# Side-chain replacements in a nanobody against thioredoxin

The nanobody (VHH) described here covers a surface of thioredoxin from Bacillota that lies around the active-site motif and extends over neighbouring loops and helices. All structures and binding outcomes come from computational prediction, and none is an experimental measurement.

Target sequence: MSDKITYLTDENFESVLSGAKAAVVDFYADWCGPCMSMVSLYDQLAEEYDGKVVFCKVNTDEQKRLAIKNKVMSIPCFMFYKDGSMAERHDGTMSEVDFKKKLDAIL

Starting nanobody: DVQLVESGGGLVQPGGSLRLSCAASGDIFGIEAMGWYRQAPGKQRELVATITSDGITNYADSVKGRFTISRDNAKNTVYLQMNSLRPEDTAVYYCNARKLISSIFAKPYWGQGTLVTVSS

Here is the predicted structure of the unmutated complex.
Amino acid sequence: MSDKITYLTDENFESVLSGAKAAVVDFYADWCGPCMSMVSLYDQLAEEYDGKVVFCKVNTDEQKRLAIKNKVMSIPCFMFYKDGSMAERHDGTMSEVDFKKKLDAIL
Amino acid sequence: DVQLVESGGGLVQPGGSLRLSCAASGDIFGIEAMGWYRQAPGKQRELVATITSDGITNYADSVKGRFTISRDNAKNTVYLQMNSLRPEDTAVYYCNARKLISSIFAKPYWGQGTLVTVSS
């Protein structure tokens, strides 16, 4: 696990996201194969964008209410926040090129 | 109603190897992933390795390169090959299965655990 990743719960979700100029949230579960295939890329990008974008994760098995509240219907689900508001949502895996495009768009 | 039966634990010297097995039986239709967690005395249970029904594996950083998870679908069995064992690997190892209850949630099932002790 990267030290650059913030794990979100019901208690800190709104405060972390409202406090960040740019953030991305990865909704995942440990049993989800496509989720696990994204771990290395997500960790790499968290290091690359450190100080620019806050990288967050939500474990849907541990944070069921948070997943439901945010209308997560499939995983992995990536939510991109700019200035405290959701700017884009992506369901499923994504290439490094496409991921960086979405990250650059919220800077 | 999934039953998980672990075997293969024991006492081994540092640098040694063990192979854990976990056989699943009962209402096994819909199991999306199986894996191993471990719990050392005074610590929280932690993920060791998982393997999905499609064969995608994931490992804790502490065991990468030393442990290998595999499965035999015909026997509904997963294995954990543990090489280059260290005293820090001493723990009760629990087999886990995740059975889907929706597109984003799964119900966990646990075995009773098998003790691995790495000690001179």
């Amino acid at each position: 696990m990267s030290d650059k990743i913030t794990y979100l719960t019901d208690e800190n979700f709104e405060s972390v996201l409202s406090g960040a100029k740019a953030a991305v949230v990865d909704f995942y579960a440990d049993w989800c194969g496509p989720c696990m295939s994204m771990v290395s890329l997500y960790d790499q990008l968290a290091e690359e964008y450190d100080g620019k974008v806050v990288f967050c994760k939500v474990n849907t098995d541990e944070q069921k209410r948070l997943a439901i509240k945010n209308k997560v219907m499939s995983i992995p689900c990536f939510m991109f926040y700019k200035d405290g508001s959701m700017a884009e949502r992506h369901d499923g895996t994504m290439s490094e090129v496409d991921f960086k495009k979405k990250l650059d768009a919220i800077l | 109603d999934v039953q998980l039966v672990e075997s293969g634990g024991g006492l081994v010297q540092p640098g040694g190897s063990l192979r854990l097995s976990c056989a699943a039986s009962g209402d096994i239709f819909g199991i999306e992933a199986m894996g191993w967690y471990r719990q050392a005395p005074g610590k929280q249970r932690e993920l060791v390795a998982t393997i999905t029904s499609d064969g995608i594996t994931n490992y804790a950083d502490s065991v990468k390169g030393r442990f290998t998870i595999s499965r035999d679908n015909a026997k509904n069995t997963v294995y954990l090959q543990m090489n280059s064992l260290r005293p820090e690997d001493t723990a009760v190892y629990y087999c886990n299965a995740r059975k889907l209850i929706s597109s984003i949630f799964a119900k966990p099932y646990w075995g009773q655990g098998t003790l691995v002790t790495v000690s001179s």

Residues are numbered sequentially along each chain, without an antibody numbering scheme. Replacements are always in the nanobody, and thioredoxin residues are marked as the target's. Each design is compared with the parent sequence, the best one up to that point. The starting nanobody has no reliably modelled position on the target.

## I104S

I104S, in CDR3, is predicted to impair binding. Serine removes most of a hydrophobic side chain, but neither sequence docks reliably, so the loss cannot be traced to a contact.

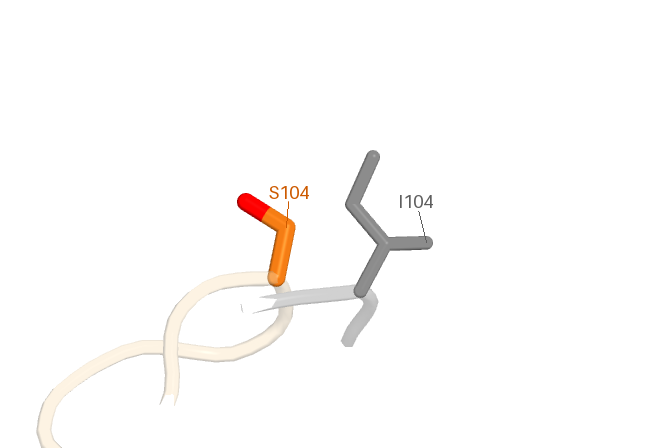
I104S, with the old binder overlaid on the new pose and no target residue near enough to draw; close-ups show old side chains in gray, new ones in orange and target residues in blue. Only one of the repeated predictions is pictured each time, with dashes for its possible hydrogen bonds; only those that persist from model to model count as bonds in the text.

## I56F

With I56F in CDR2, predicted binding is about the same. The aromatic ring offers more packing surface, yet the placement of the nanobody stays uncertain. The parent sequence is retained.

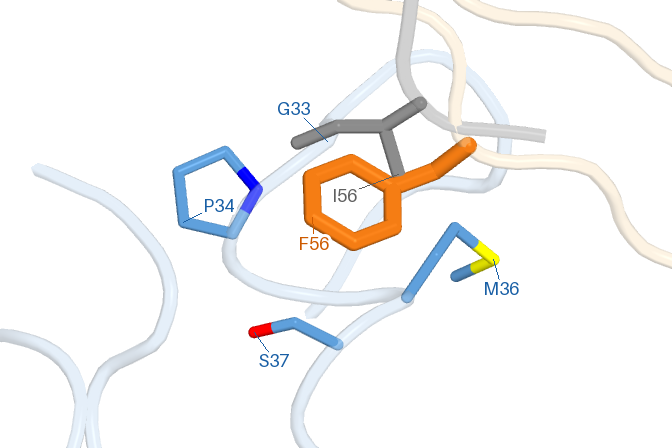
I56F with target G33, P34, M36 and S37.

## A106H

The CDR3 replacement A106H underperforms in silico. Histidine is bulkier and more polar than alanine, although without a dependable complex neither property can be singled out.

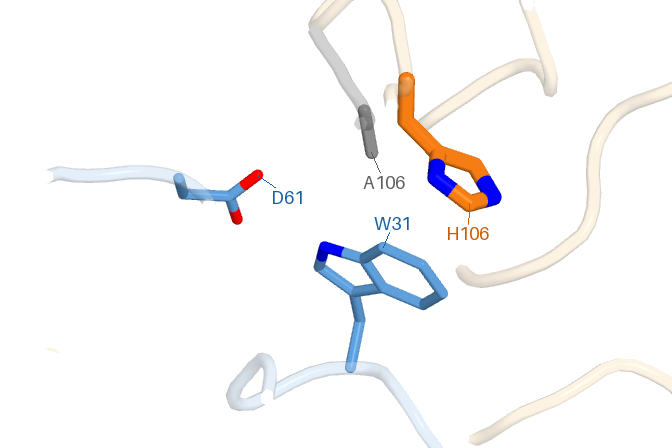
A106H with target W31 and D61.

## S103L

S103L leaves predicted binding essentially unchanged. Exchanging a CDR3 hydroxyl for a larger hydrophobic group does not settle the nanobody on the target, and serine is kept.

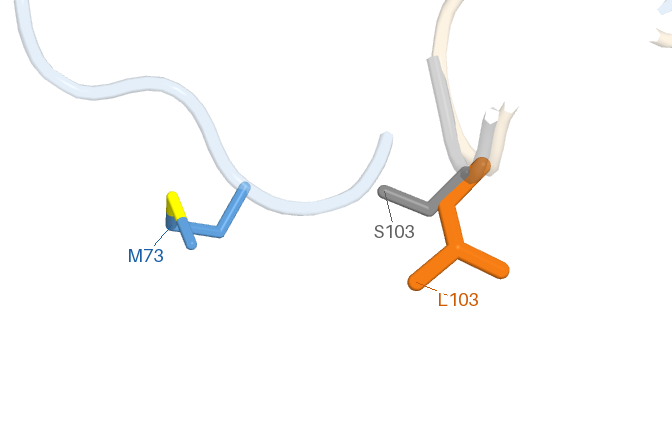
S103L with target M73.

## S103G

S103G also makes little difference to predicted binding, and the pose remains unresolved. Since neither enlarging nor removing this side chain matters much, it is probably not what limits the starting sequence.

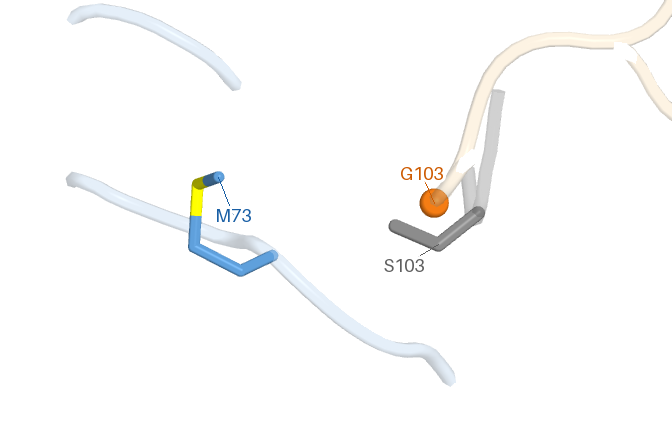
S103G with target M73.

## T52E

Predicted binding is weaker with T52E. This puts a negative charge in CDR2, but the models are too uncertain to show what it meets.

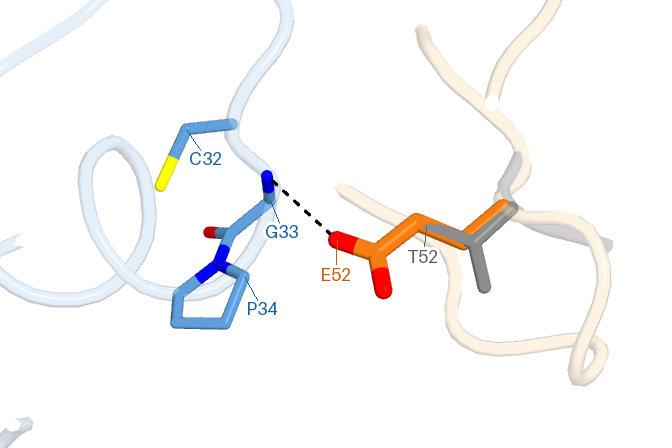
T52E with target C32, G33 and P34, the old binder overlaid on the new pose.

## E32N/T52L

E32N/T52L performs about as well as the parent sequence in silico. The pair removes a charge from CDR1 and a hydroxyl from CDR2 without producing a defined interface. Neither replacement is kept.

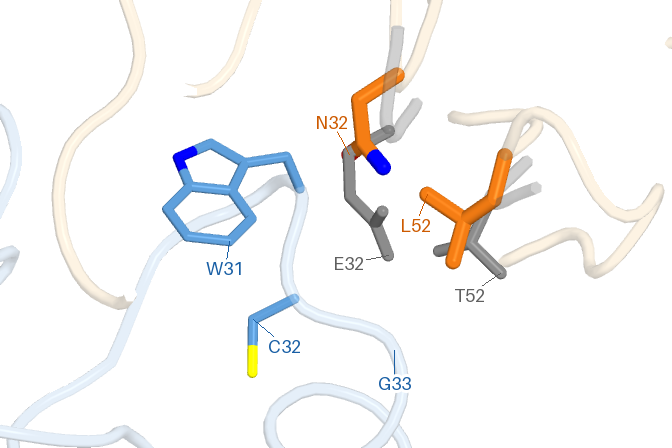
E32N/T52L with target W31, C32 and G33.

## R98Y

R98Y, in CDR3, is predicted to improve binding greatly. A well-defined complex appears, with Y98 lying against target D30 and W31. A tyrosine ring is flatter and less flexible than arginine, and it plausibly gives the exposed tryptophan a better surface to rest on. R98Y becomes the parent sequence.

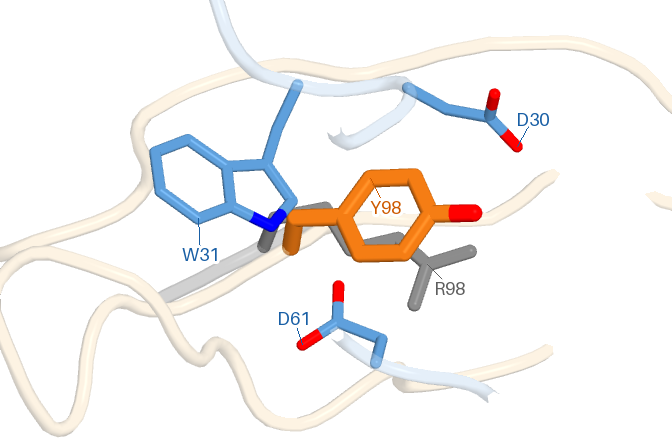
R98Y with target D30, W31 and D61.

## I56F on the R98Y background

In this setting, I56F makes predicted binding much weaker. I56 rests against target G33, whereas the F56 variant has no reliable pose. The larger ring may fit poorly with its present neighbours. Its earlier neutral result came from a nanobody with no defined interface to lose.

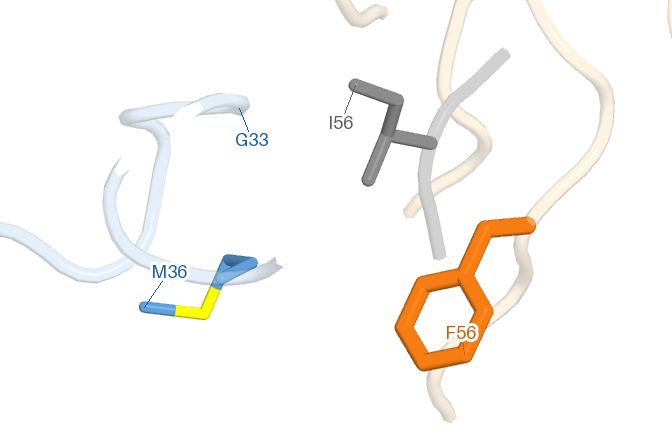
I56F with target G33 and M36.

## E32I/A33K

The CDR1 pair E32I/A33K underperforms by a wide margin in silico. In the parent sequence, E32 only grazes target W31 and A33 sits against it; the variant no longer docks convincingly. A long, charged lysine could crowd the tryptophan, but its effect cannot be separated from that of E32I.

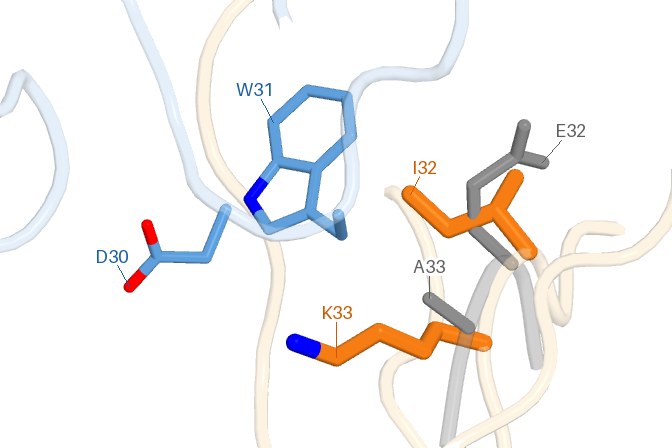
E32I/A33K with target D30 and W31.

## I56F/N58F

I56F/N58F, in CDR2, is predicted to improve binding. Position 56 extends its contact from target G33 to M36 and S37 as well, and position 58 reaches V39 in addition to M36. Framework L47 also comes to rest on target D30.

The two rings cover a helix face bearing methionine and valine, which suits nonpolar partners. Because I56F alone is strongly unfavorable on the same parent sequence, F56 appears to need F58. N58F is not tested alone, so its separate contribution is unknown. Both replacements join R98Y in the parent sequence.

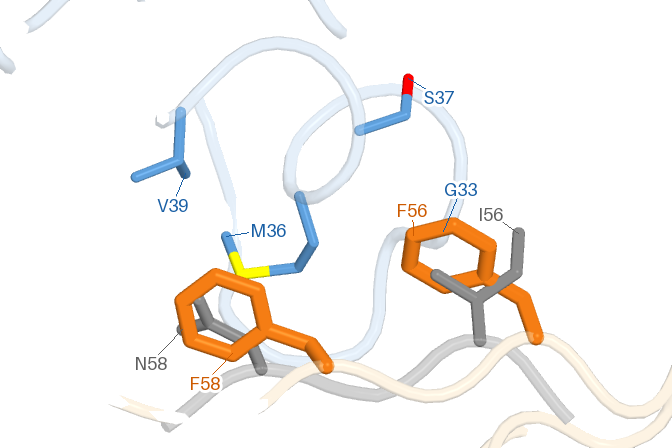
I56F/N58F with target G33, M36, S37 and V39.

## Y98R

Predicted binding is far weaker with the reversion Y98R. Arginine still touches target W31 and forms a salt bridge with target D61, but gives up tyrosine's contact with target D30. The ion pair evidently does not make up for the ring, perhaps because pairing charges requires stripping water from both. Y98 stays.

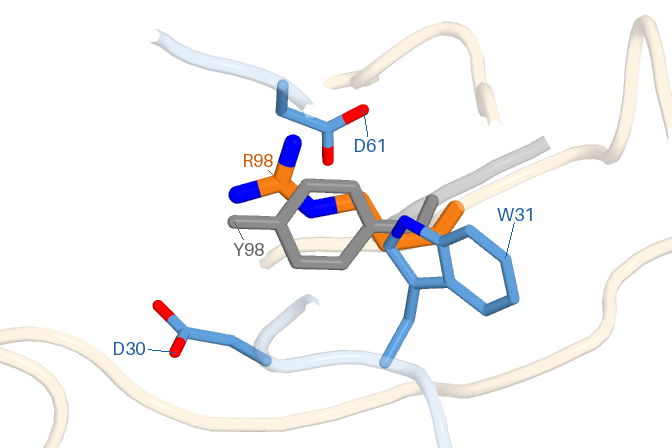
Y98R with target D30, W31 and D61.

## L100T/F105H

L100T/F105H is predicted to impair binding severely. In the parent CDR3, L100 contacts target W31, while F105 lies across target T60, K64, A67 and I68. The variant has no dependable pose. Both new residues are more polar and probably cover these surfaces less well, though either could account for the loss.

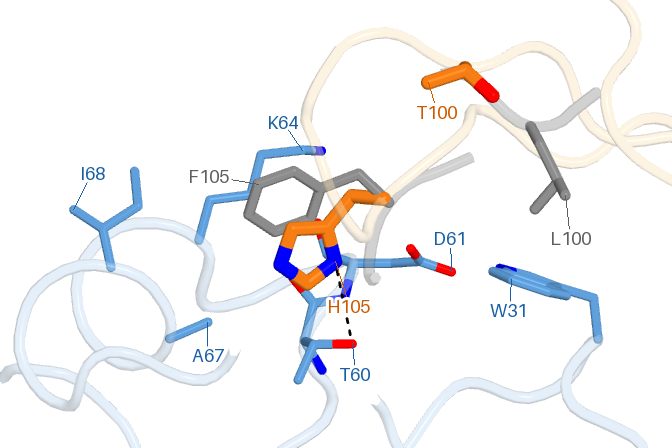
L100T/F105H with target W31, T60, D61, K64, A67 and I68.

## I104R

I104R strongly underperforms in silico. I104 nestles against the target loop of V72, M73, S74 and I75, and its backbone hydrogen-bonds to target T60. With arginine, the complex is no longer well defined. This largely nonpolar site seems to need a hydrophobic side chain, consistent with the earlier decline for serine.

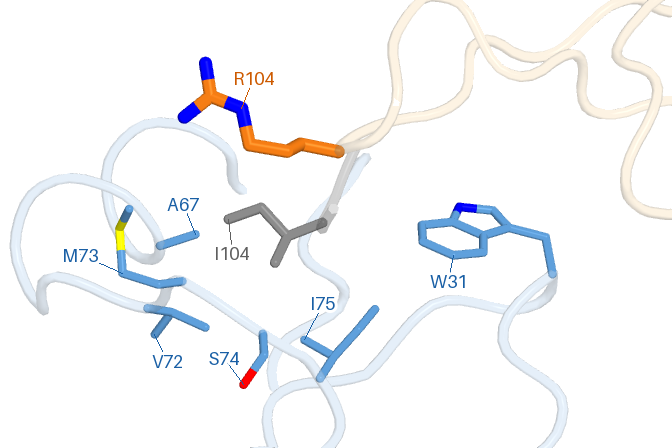
I104R with target W31, A67, V72, M73, S74 and I75, the variant overlaid on the earlier design's pose.

## T50I

Predicted binding is stronger with T50I in CDR2. Threonine makes only marginal contact with target D30, whereas isoleucine packs against it. Although aspartate is charged, the gain probably comes from filling space beside it with a larger side chain that keeps threonine's branched shape. T50I is added to the parent sequence.

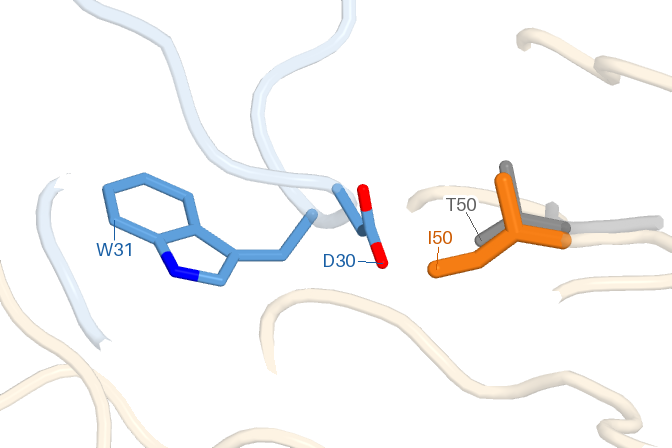
T50I with target D30 and W31.

## E32I/A106M

E32I/A106M is predicted to impair binding markedly. In the parent sequence, E32 brushes target W31, and A106 sits against that ring while making a backbone hydrogen bond to target D61. The variant cannot be placed reliably. Limited room at position 106 would fit both this result and A106H. However, E32I also occurs in another strongly unfavorable pair, so it may be responsible.

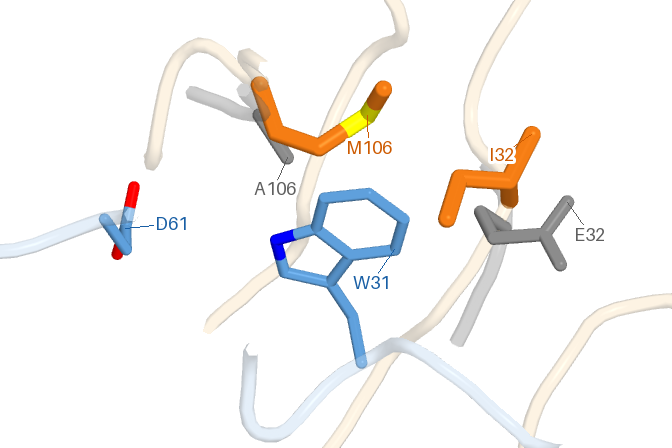
E32I/A106M with target W31 and D61.

## F58M

With F58M, predicted binding is much weaker. Methionine touches the same target residues as phenylalanine, M36 and V39. Nanobody D61 also ceases to lie near target D43, which should if anything relieve repulsion between like charges. The contacts therefore do not explain the result, although a rigid ring may support neighbouring F56 better than a flexible chain does.

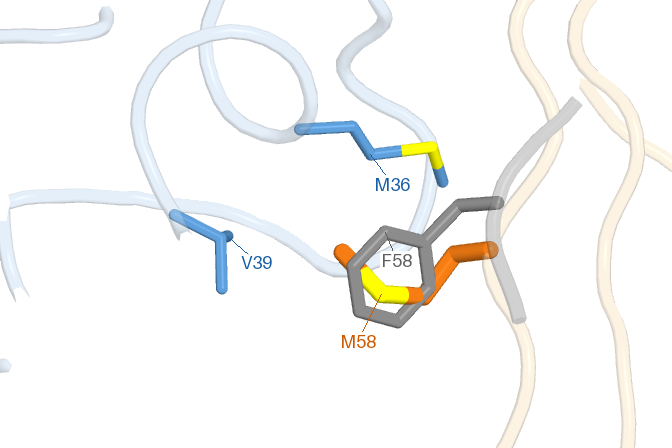
F58M with target M36 and V39.

## S102T

S102T has no appreciable effect on predicted binding. Neither residue makes a persistent target contact from this CDR3 position, so the extra methyl group probably has nothing to engage. Serine is retained.

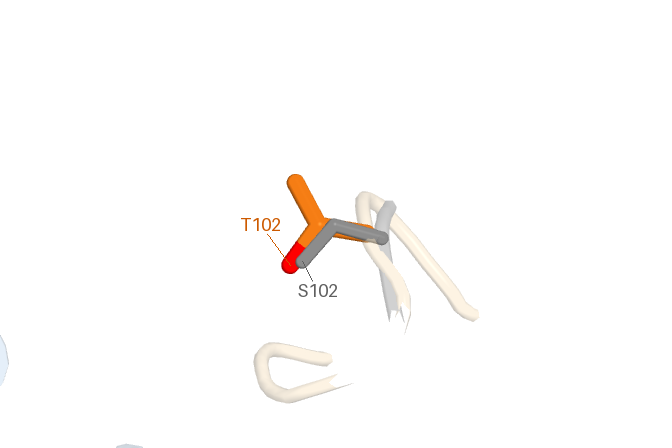
S102T, with no target residue near enough to draw.

## Y98R/F105I

Y98R/F105I falls far short of the parent sequence in silico. R98 keeps the contact with target W31 and again forms a salt bridge with target D61. I105 touches only target K64, losing the contacts of F105 with T60, A67 and I68. Isoleucine appears too small to span that patch, but Y98R alone already causes a large decline, so the cost of F105I is uncertain.

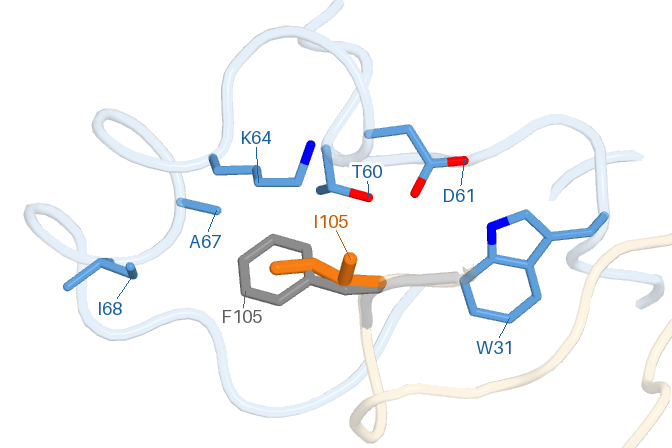
F105I with target W31, T60, D61, K64, A67 and I68.

## The resulting nanobody

The best design is T50I/I56F/N58F/R98Y. Its predicted binding is far stronger than that of the starting nanobody, and its interface is modelled with confidence.

Final sequence: DVQLVESGGGLVQPGGSLRLSCAASGDIFGIEAMGWYRQAPGKQRELVAIITSDGFTFYADSVKGRFTISRDNAKNTVYLQMNSLRPEDTAVYYCNAYKLISSIFAKPYWGQGTLVTVSS

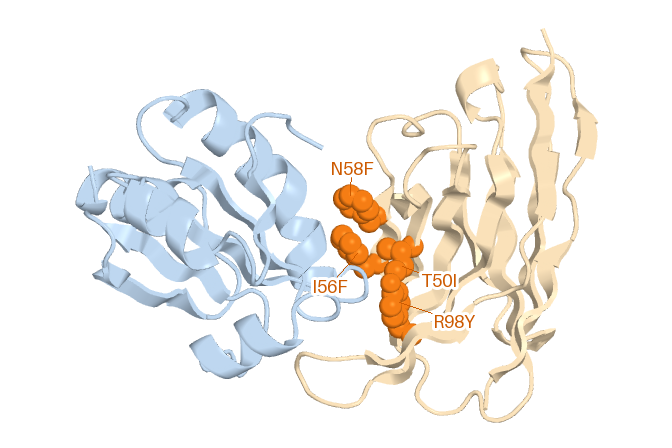
The whole final complex, with the target in pale blue, the nanobody in pale orange and side chains that differ from the start as orange spheres.

## What the predictions favor on this target

The predictions favor enclosing target W31 with uncharged side chains: aromatic Y98, aliphatic L100, and small A33 and A106. Tyrosine at 98 has the clearest support, while the evidence for the other three comes from paired replacements or uncertain poses. Beside the tryptophan, target D30 is packed by nanobody L47 and I50 and hydrogen-bonded by framework Y37, with isoleucine preferred over threonine at 50.

Two flanking regions favor hydrophobic cover. The target helix from G33 to V39 takes nanobody F56 together with F58. On the CDR3 side, I104 fits the target loop from V72 to I75, and the ring of F105 spans target T60, K64, A67 and I68. Hydrogen bonds complete this side, linking the backbones of nanobody 104 and 106 to target T60 and D61, respectively, and nanobody S103 to the backbone of target M73.

The predictions disfavor arginine at 98 despite its salt bridge, polar or charged residues at 104, methionine at 58, and F56 without F58. More tentatively, they argue against bulk at 33 and 106, isoleucine at 32, glutamate at 52, and smaller or more polar residues at 100 and 105.